Client: My target is a conserved protein from Coprothermobacter, possibly just one domain of it.

Target sequence: MDSTKDRVLKNLRRIDGQIRGIESMISEGRSCSEILYQIVAAREALKRVGVEIAKQHICQRTSEGEDMEQEIEKIIKIIASLS

Starting 63-residue minibinder: MSKRLKELLKFFELFAKESEEGPEIIKKTGDGEPTVEEWAEIVQELRRAFEILLELLEEEEKQ

Predicted structure:
């Protein structure tokens, strides 16, 4: 039961590296399809991390109370649309 | 409503939009090859999403 925070931070560092790699590819003038593929990969990785954070938020039954449920439902619908 | 939750929702709305509009980036360039500046704008959006998630995570840890 390792901290979910540690796993998410590791994933965020990996994504930071992906974004830096994309910046390098752009500077080098790599092909459009190559750069676009890496952008899509970085988006997917960020999406997974965002889903992890949202799941933790929902499971904790946030401290904000009633108004929070409406926002949580929006997040759940967005997550469902990503799958 | 929590400021952090609003930021998370904004991040997901951005990503849902970009997932549906991936080919749109190529269309906006008009010739299928974005300039360096156009690529930089796209990458800047990725960085903003990254930073939002990082801030949300750091704020969650401090509670």
């Amino acid at each position: 039961m390792d901290s979910t925070k540690d796993r998410v931070l590791k994933n965020l560092r990996r994504i930071d590296g992906q974004i830096r790699g994309i910046e390098s590819m752009i500077s080098e003038g790599r092909s459009c399809s190559e750069i676009l593929y890496q952008i899509v990969a970085a988006r997917e990785a960020l999406k997974r991390v965002g889903v992890e954070i949202a799941k933790q938020h929902i499971c904790q039954r946030t401290s904000e109370g009633e108004d929070m449920e409406q926002e949580i439902e929006k997040i759940i619908k967005i997550i469902a649309s990503l799958s | 409503m929590s400021k952090r939750l609003k930021e998370l929702l904004k991040f997901f709305e951005l990503f849902a939009k970009e997932s549906e509009e991936g080919p749109e980036i190529i269309k906006k360039t008009g010739d299928g090859e974005p300039t360096v500046e156009e690529w930089a704008e796209i990458v800047q959006e990725l960085r903003r999403a990254f930073e939002i998630l990082l801030e949300l995570l750091e704020e969650e840890e401090k509670q």

Where is the site?

Consultant: The binder's two helices lie across a helical surface, largely hydrophobic but dotted with charges. All structures and outcomes here are computed, not measured.

Client: I'll name binder residues to edit, then the target residues they touch. What about Leu5 to Trp and Phe12 to Trp? Leu5 touches Met68, Glu71 and Ile75; Phe12 sits among Gly50, Val51, Ala54, Ile75, Ile78, Ile79 and Leu82.

Consultant: Predicted affinity is about unchanged. Trp5 shifts to target Ile53, Ala54 and His57, while Trp12 loses much of the hydrophobic pocket. Gains and losses may cancel.

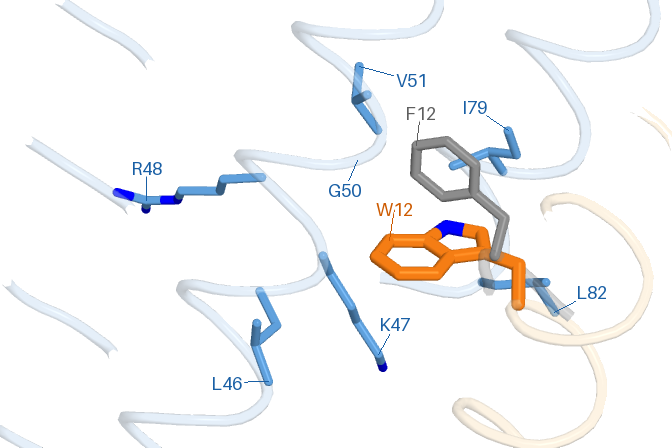
Phe12 to Trp near target Gly50 and Ile79, with the old side chain gray, the new orange and target residues blue. The close-ups each come from a single predicted structure, whose polar contacts are dashed; only those that persist from model to model count as bonds in the text.

Client: Ser19 to Asp and Leu54 to Phe? Ser19 grazes target Arg43 and Leu82; Leu54 grazes target Leu9 and Leu12.

Consultant: The pair is predicted to be harmless. Asp19 forms salt bridges with target Arg43 and Lys47, perhaps too exposed to add much. Phe54 stays peripheral.

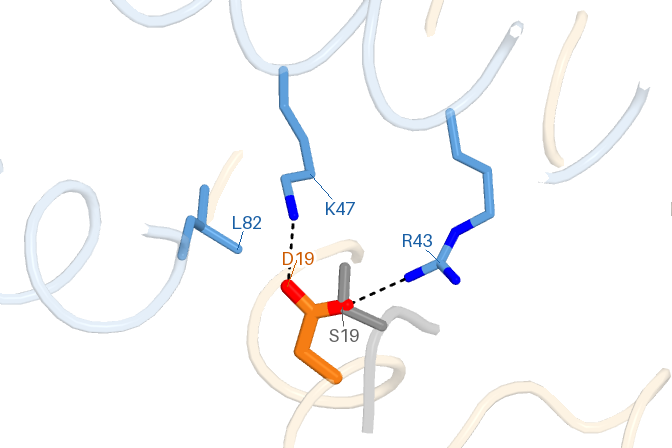
Ser19 to Asp beside target Arg43 and Lys47.

Client: Leu8 to Pro, Phe12 to Tyr and Leu46 to Glu? Leu8 touches target Ala54 and Ile75, Phe12 fills its pocket, and Leu46 meets target Ile19, Ile39 and Arg43.

Consultant: This comes out far behind in the prediction, with no reliable pose. Proline may disrupt the helix, and glutamate may bury a charge.

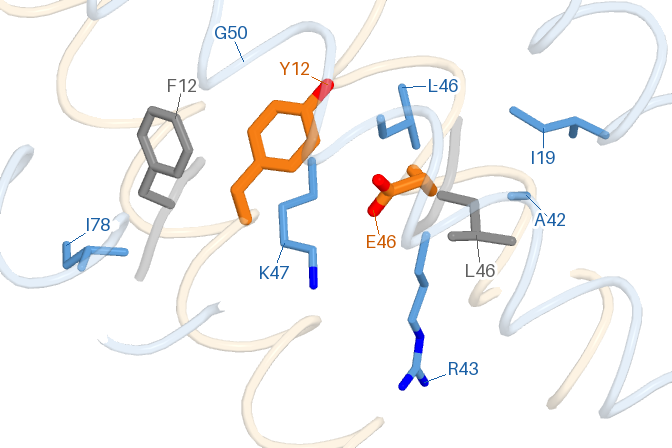
Phe12 to Tyr and Leu46 to Glu, overlaid on the earlier pose near target Ile19, Arg43 and Ile78.

Client: Val43, which rests against target Glu23, to Phe?

Consultant: It is predicted to bind much more weakly, and its placement becomes uncertain. The ring is probably too bulky there.

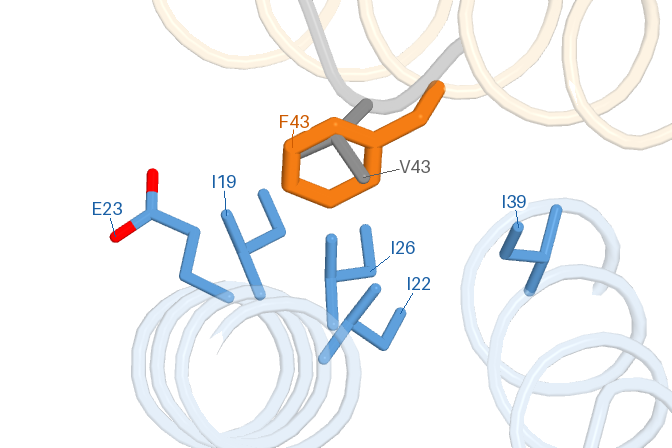
Val43 to Phe near target Ile19, Glu23 and Ile26.

Client: Leu9 to Asn and Leu57 to Glu? The first contacts target Lys74 and Ile75, the second target Lys5, Val8 and Leu9.

Consultant: The variant scores level with the current lead. Asn9 hydrogen-bonds to target Glu71, and Glu57 still lies against target Val8 and Leu9. Both positions seem to tolerate polarity.

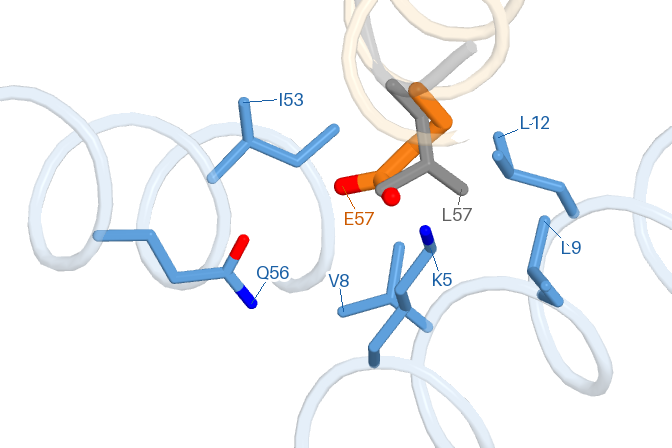
Leu57 to Glu by target Lys5, Val8 and Leu9.

Client: And Leu9 to Phe alone, from that same spot?

Consultant: The prediction hardly moves. Phe9 keeps target Lys74 and trades Ile75 for Ile78, apparently an even exchange.

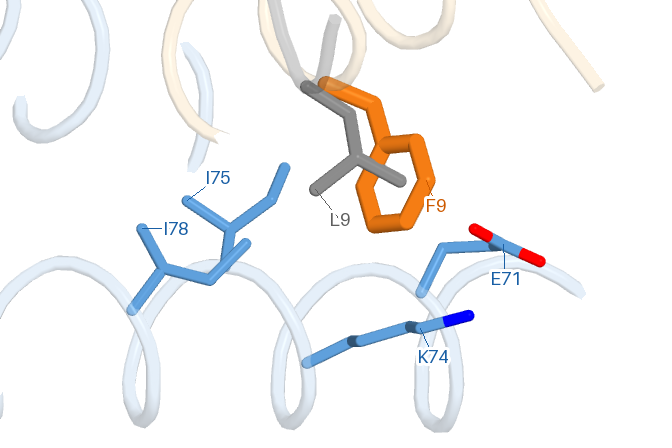
Leu9 to Phe near target Lys74, Ile75 and Ile78.

Client: Phe12 to Tyr in the pocket, Val36 to Ile by target Ile26, and Leu46 to Ile by target Ile19, Ile39 and Arg43?

Consultant: Predicted binding holds steady. Tyr12 hydrogen-bonds to the backbone of target Gly50 and Val51, Ile46 keeps the same partners, and Ile36 loosens. That points to proline or glutamate, rather than tyrosine, in the earlier collapse.

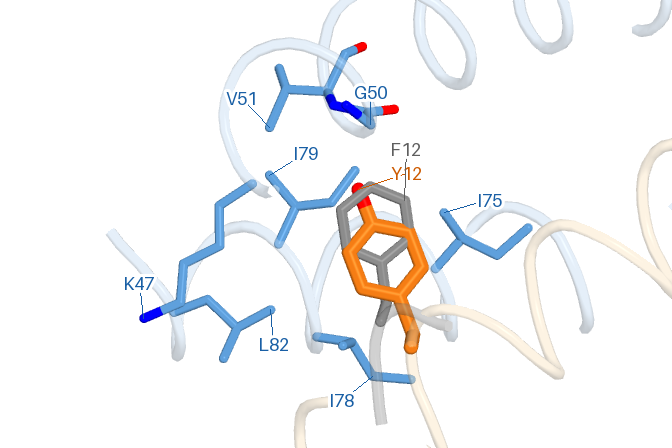
Phe12 to Tyr among target Gly50, Val51 and Ile78.

Client: Ser2 to Lys and Trp39 to Leu? Ser2 brushes target Met68; Trp39 covers target Ile26, Cys32, Ile35, Leu36 and Ile39.

Consultant: They come out even in the prediction. Lys2 leans on Met68, and Leu39 retains Cys32, Ile35 and Ile39, so a smaller hydrophobe may suffice.

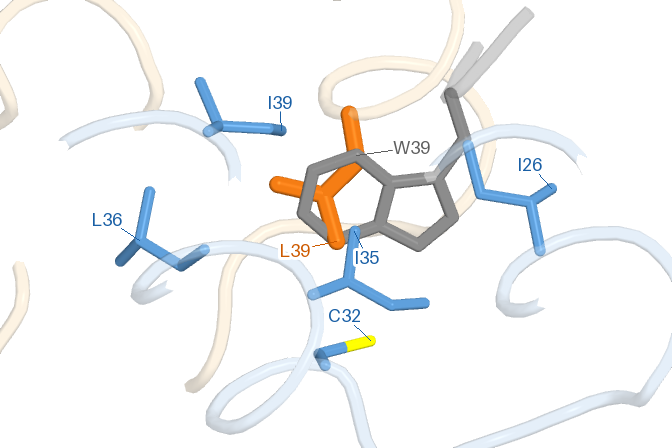
Trp39 to Leu near target Cys32, Ile35 and Ile39.

Client: Met1 to Arg, by target Glu71, and Leu9 to Lys, by target Lys74 and Ile75?

Consultant: Predicted affinity is similar. Arg1 makes little contact, and Lys9 sits near target Lys74, where solvent may soften the repulsion.

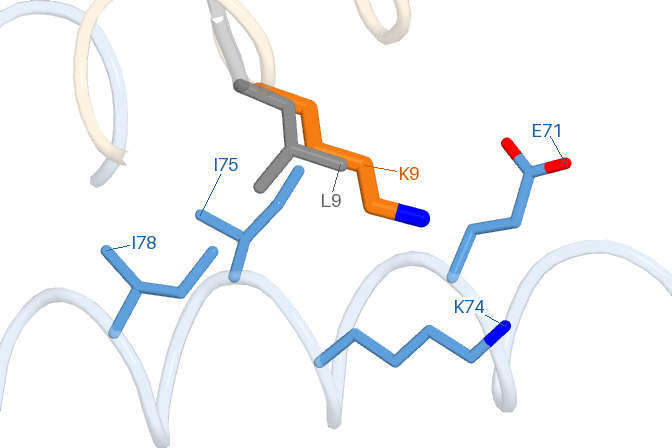
Leu9 to Lys near target Glu71 and Lys74.

Client: Phe15 to Tyr and Ile25 to Val? Phe15 lies on target Arg43, Leu46 and Lys47; Ile25 has no lasting contact.

Consultant: These are predicted to be harmless. Tyr15 swaps target Leu46 for Leu82, probably packing comparably, and Val25 stays clear.

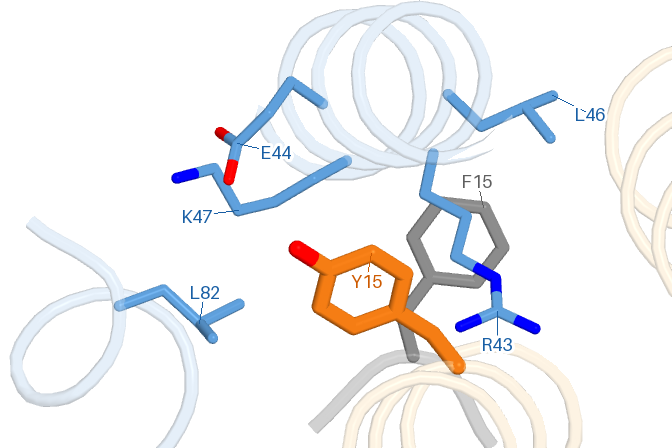
Phe15 to Tyr by target Arg43, Lys47 and Leu82.

Client: The same Phe15 to Tyr, with Glu18 to Leu and Thr29 to Leu? Glu18 has a backbone hydrogen bond with target Arg43; Thr29 has no regular partner.

Consultant: This comes out ahead in the prediction and becomes the current lead. Leu18 keeps that bond and packs against Arg43, while Leu29 reaches target Cys32. Since Tyr15 showed no gain before, the leucines' added packing is the likelier cause, though neither is isolated.

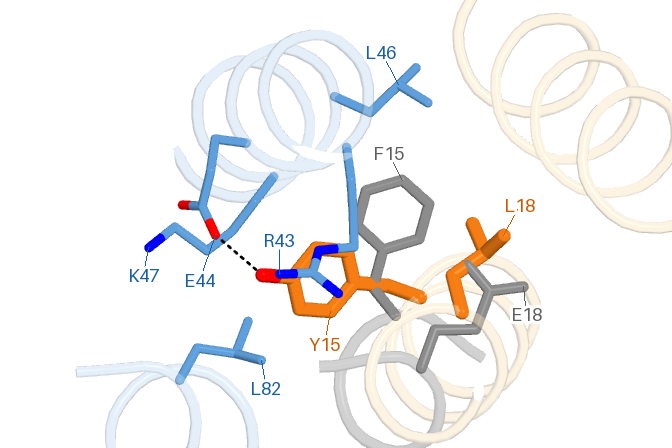
Phe15 to Tyr and Glu18 to Leu around target Arg43 and Lys47.

Client: Leu8 to Phe, Arg47 to Leu and Glu60 to Gly? Leu8 now touches target Ile53, Ala54, His57 and Ile75. Arg47 pairs with target Asp16 and Glu23, and Glu60 is free.

Consultant: Predicted affinity is far lower, and no dependable pose emerges. Lost salt bridges, crowding at position 8 or a glycine-weakened helix could each contribute.

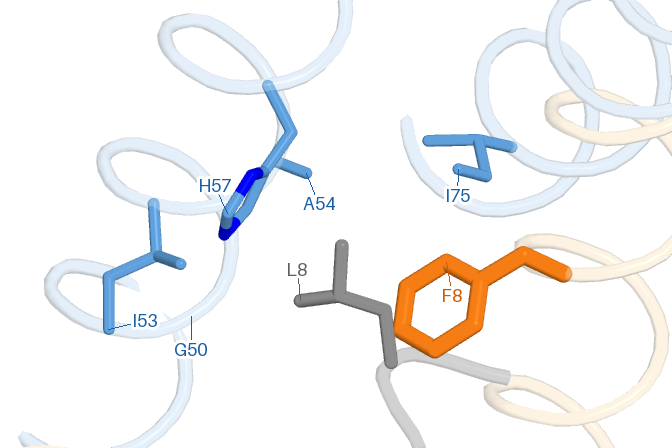
Leu8 to Phe, overlaid on the earlier pose near target Ala54, His57 and Ile75.

Client: Tyr15 to Asp and Leu53 to Ile? Tyr15 contacts target Arg43, Lys47 and Leu82; Leu53 contacts target Leu12, Val49, Gly50 and Ile53.

Consultant: It scores alongside the current lead. Ile53 keeps target Leu12 and Ile53, and a salt bridge from Asp15 to target Arg43 may offset lost packing.

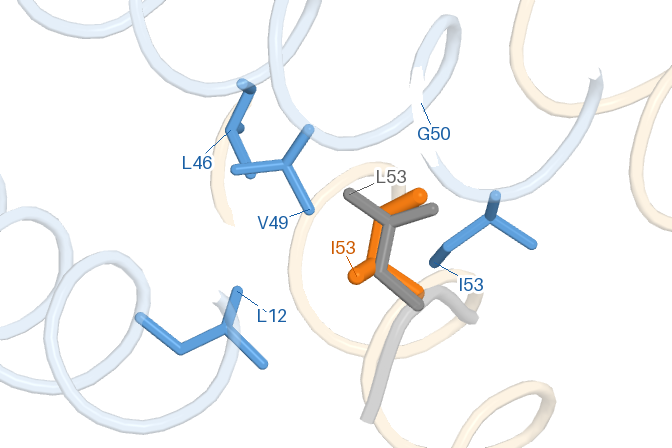
Leu53 to Ile among target Leu12, Val49 and Ile53.

Client: Ser2 to Glu, Phe11 to Ile and that same Leu53 to Val? Ser2 has a backbone hydrogen bond with target Glu71; Phe11 lies on target Leu46 and Gly50.

Consultant: The variant is predicted to bind more weakly. Glu2 loses that bond, Ile11 loses steady contact, and Val53 lets go of target Val49 and Ile53. Smaller hydrophobes may leave gaps, but the blame can't be divided.

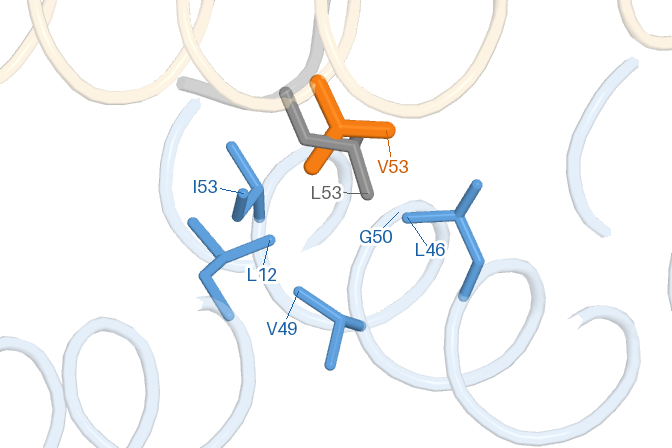
Leu53 to Val near target Leu12, Leu46 and Gly50.

Client: Arg4, which touches target His57, to Phe?

Consultant: That edit is predicted to be helpful, and it joins the current lead. Phe4 keeps His57 and adds target Ile53. A ring likely suits this hydrophobic patch better than a charge.

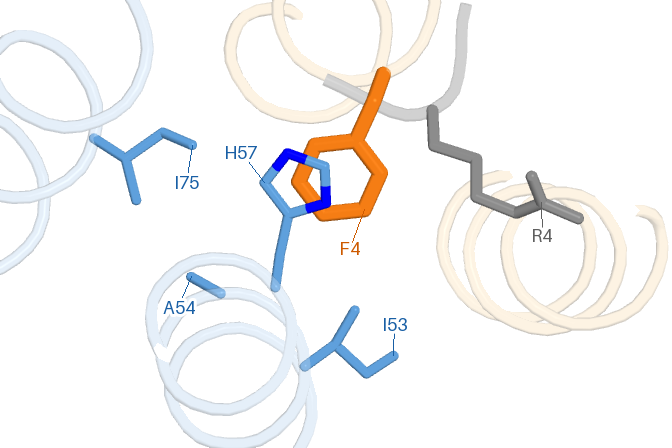
Arg4 to Phe by target Ile53, Ala54 and His57.

Client: Leu5 to Glu, Ala49 to Leu and Glu61 to Asp? Leu5 meets target Glu71 and Lys74, Ala49 grazes target Leu46, and Glu61 pairs with target Lys5.

Consultant: The prediction shows no clear difference. Glu5 turns to target His57 and Arg61, Leu49 reaches target Leu46, and Asp61 keeps the salt bridge. Contacts lost elsewhere may balance these.

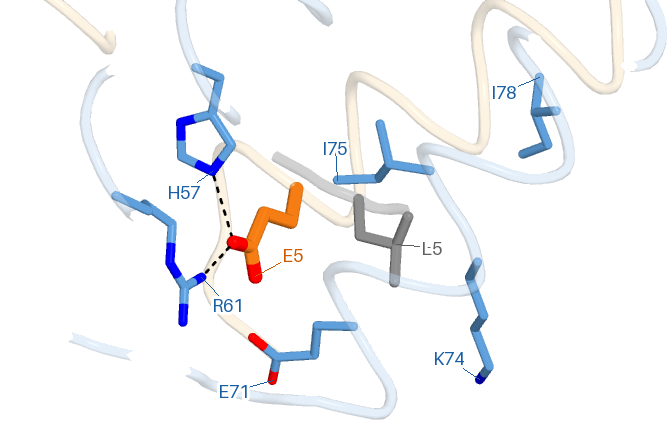
Leu5 to Glu near target His57, Arg61 and Glu71.

Client: Leu9 to Phe again, now that Leu9 rests on target Ile78?

Consultant: Again it is predicted to be harmless. Phe9 adds target Ile75, but this position seems indifferent to its side chain.

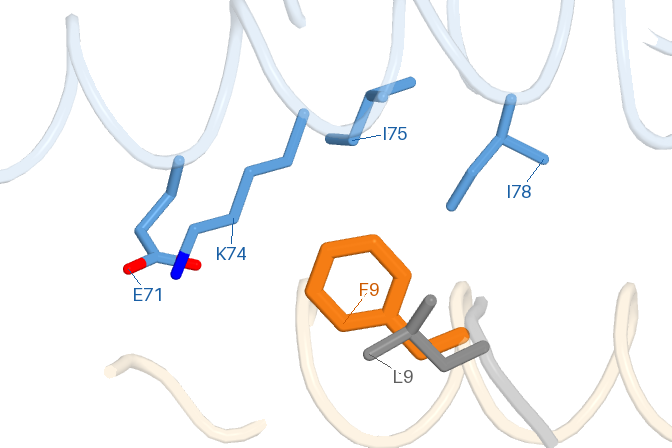
Leu9 to Phe beside target Ile75 and Ile78.

Client: Glu13 to Gly and Ala16 to Lys? Neither has a steady target contact.

Consultant: The pair is predicted to bind more tightly and is carried forward. Neither new residue engages the target, so direct contacts don't explain it. Elsewhere, binder Leu8 gains target Ile78, and Phe12 leaves target Gly50 and Val51.

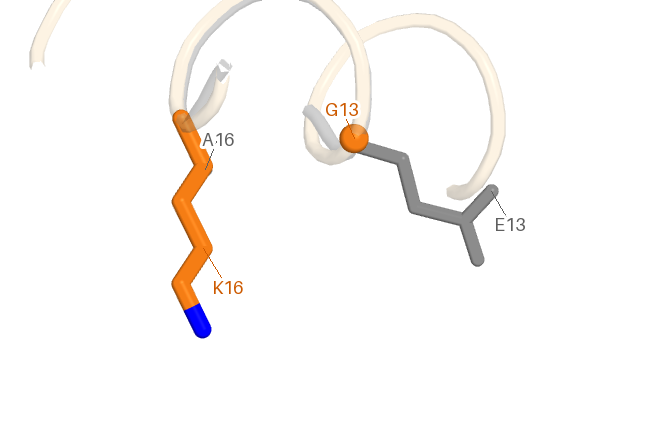
Glu13 to Gly and Ala16 to Lys, with no target residue near enough to draw.

Client: Leu8 to Met and Phe12 to Arg? Leu8 touches target Ala54, Ile75 and Ile78; Phe12 now lies on target Ser81 and Leu82.

Consultant: This scores above the current lead and replaces it. Met8 keeps Ala54 and Ile78, while Arg12 rests on Ile78 and Leu82. With position 12 already out of its original pocket, arginine may pack its stem while exposing its charge, though neither edit is isolated.

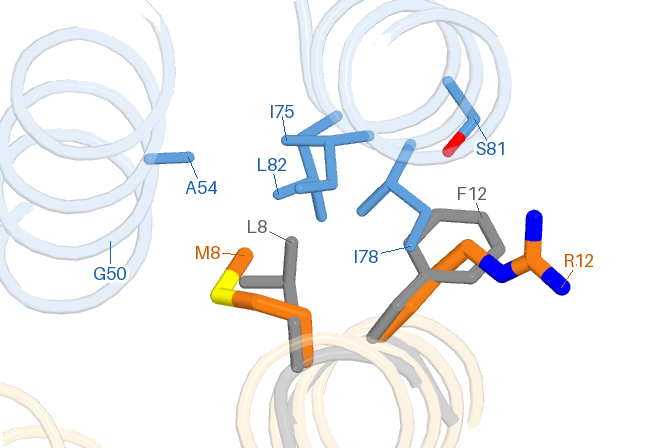
Leu8 to Met and Phe12 to Arg near target Ala54, Ile78 and Leu82.

Client: Which design is best overall?

Consultant: That one, with a confidently modelled interface and predicted affinity far higher than at the start. It carries Phe4, Met8, Arg12, Gly13, Tyr15, Lys16, Leu18 and Leu29.

Final sequence: MSKFLKEMLKFRGLYKKLSEEGPEIIKKLGDGEPTVEEWAEIVQELRRAFEILLELLEEEEKQ

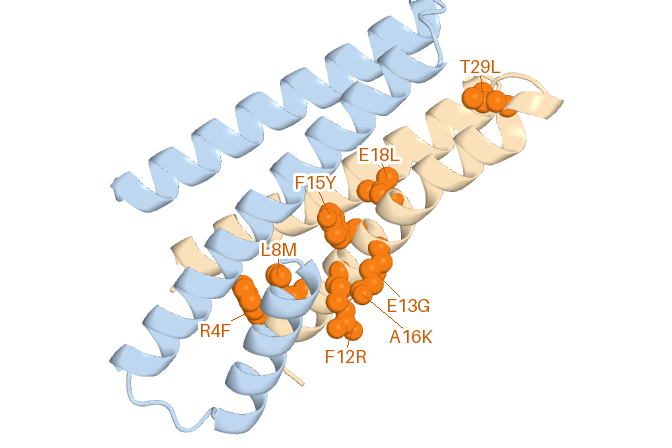
The final complex, target pale blue and binder pale orange, with side chains changed from the start as orange spheres.

Client: So what does this target want?

Consultant: The predictions favor hydrophobic packing along both binder helices. On the first, the clearest case is an aromatic ring at 4, against target Ile53 and His57. They also favor Leu or Met at 8 and, less certainly, Phe at 11 and Leu at 18 and 29. Positions 5, 9, 12 and 15 accept varied chemistry.

On the second, the favored design keeps hydrophobes at binder positions 39, 46, 50 and 53, covering the target from Ile39 and Ile19 across to Leu12 and Ile53, with Arg47 facing target Glu23.

The predictions argue most directly against a bulky ring at binder position 43. On evidence from combined edits only, they also discourage Pro or Phe at 8, a charge at 46, removing Arg47, and shrinking 11 and 53 together.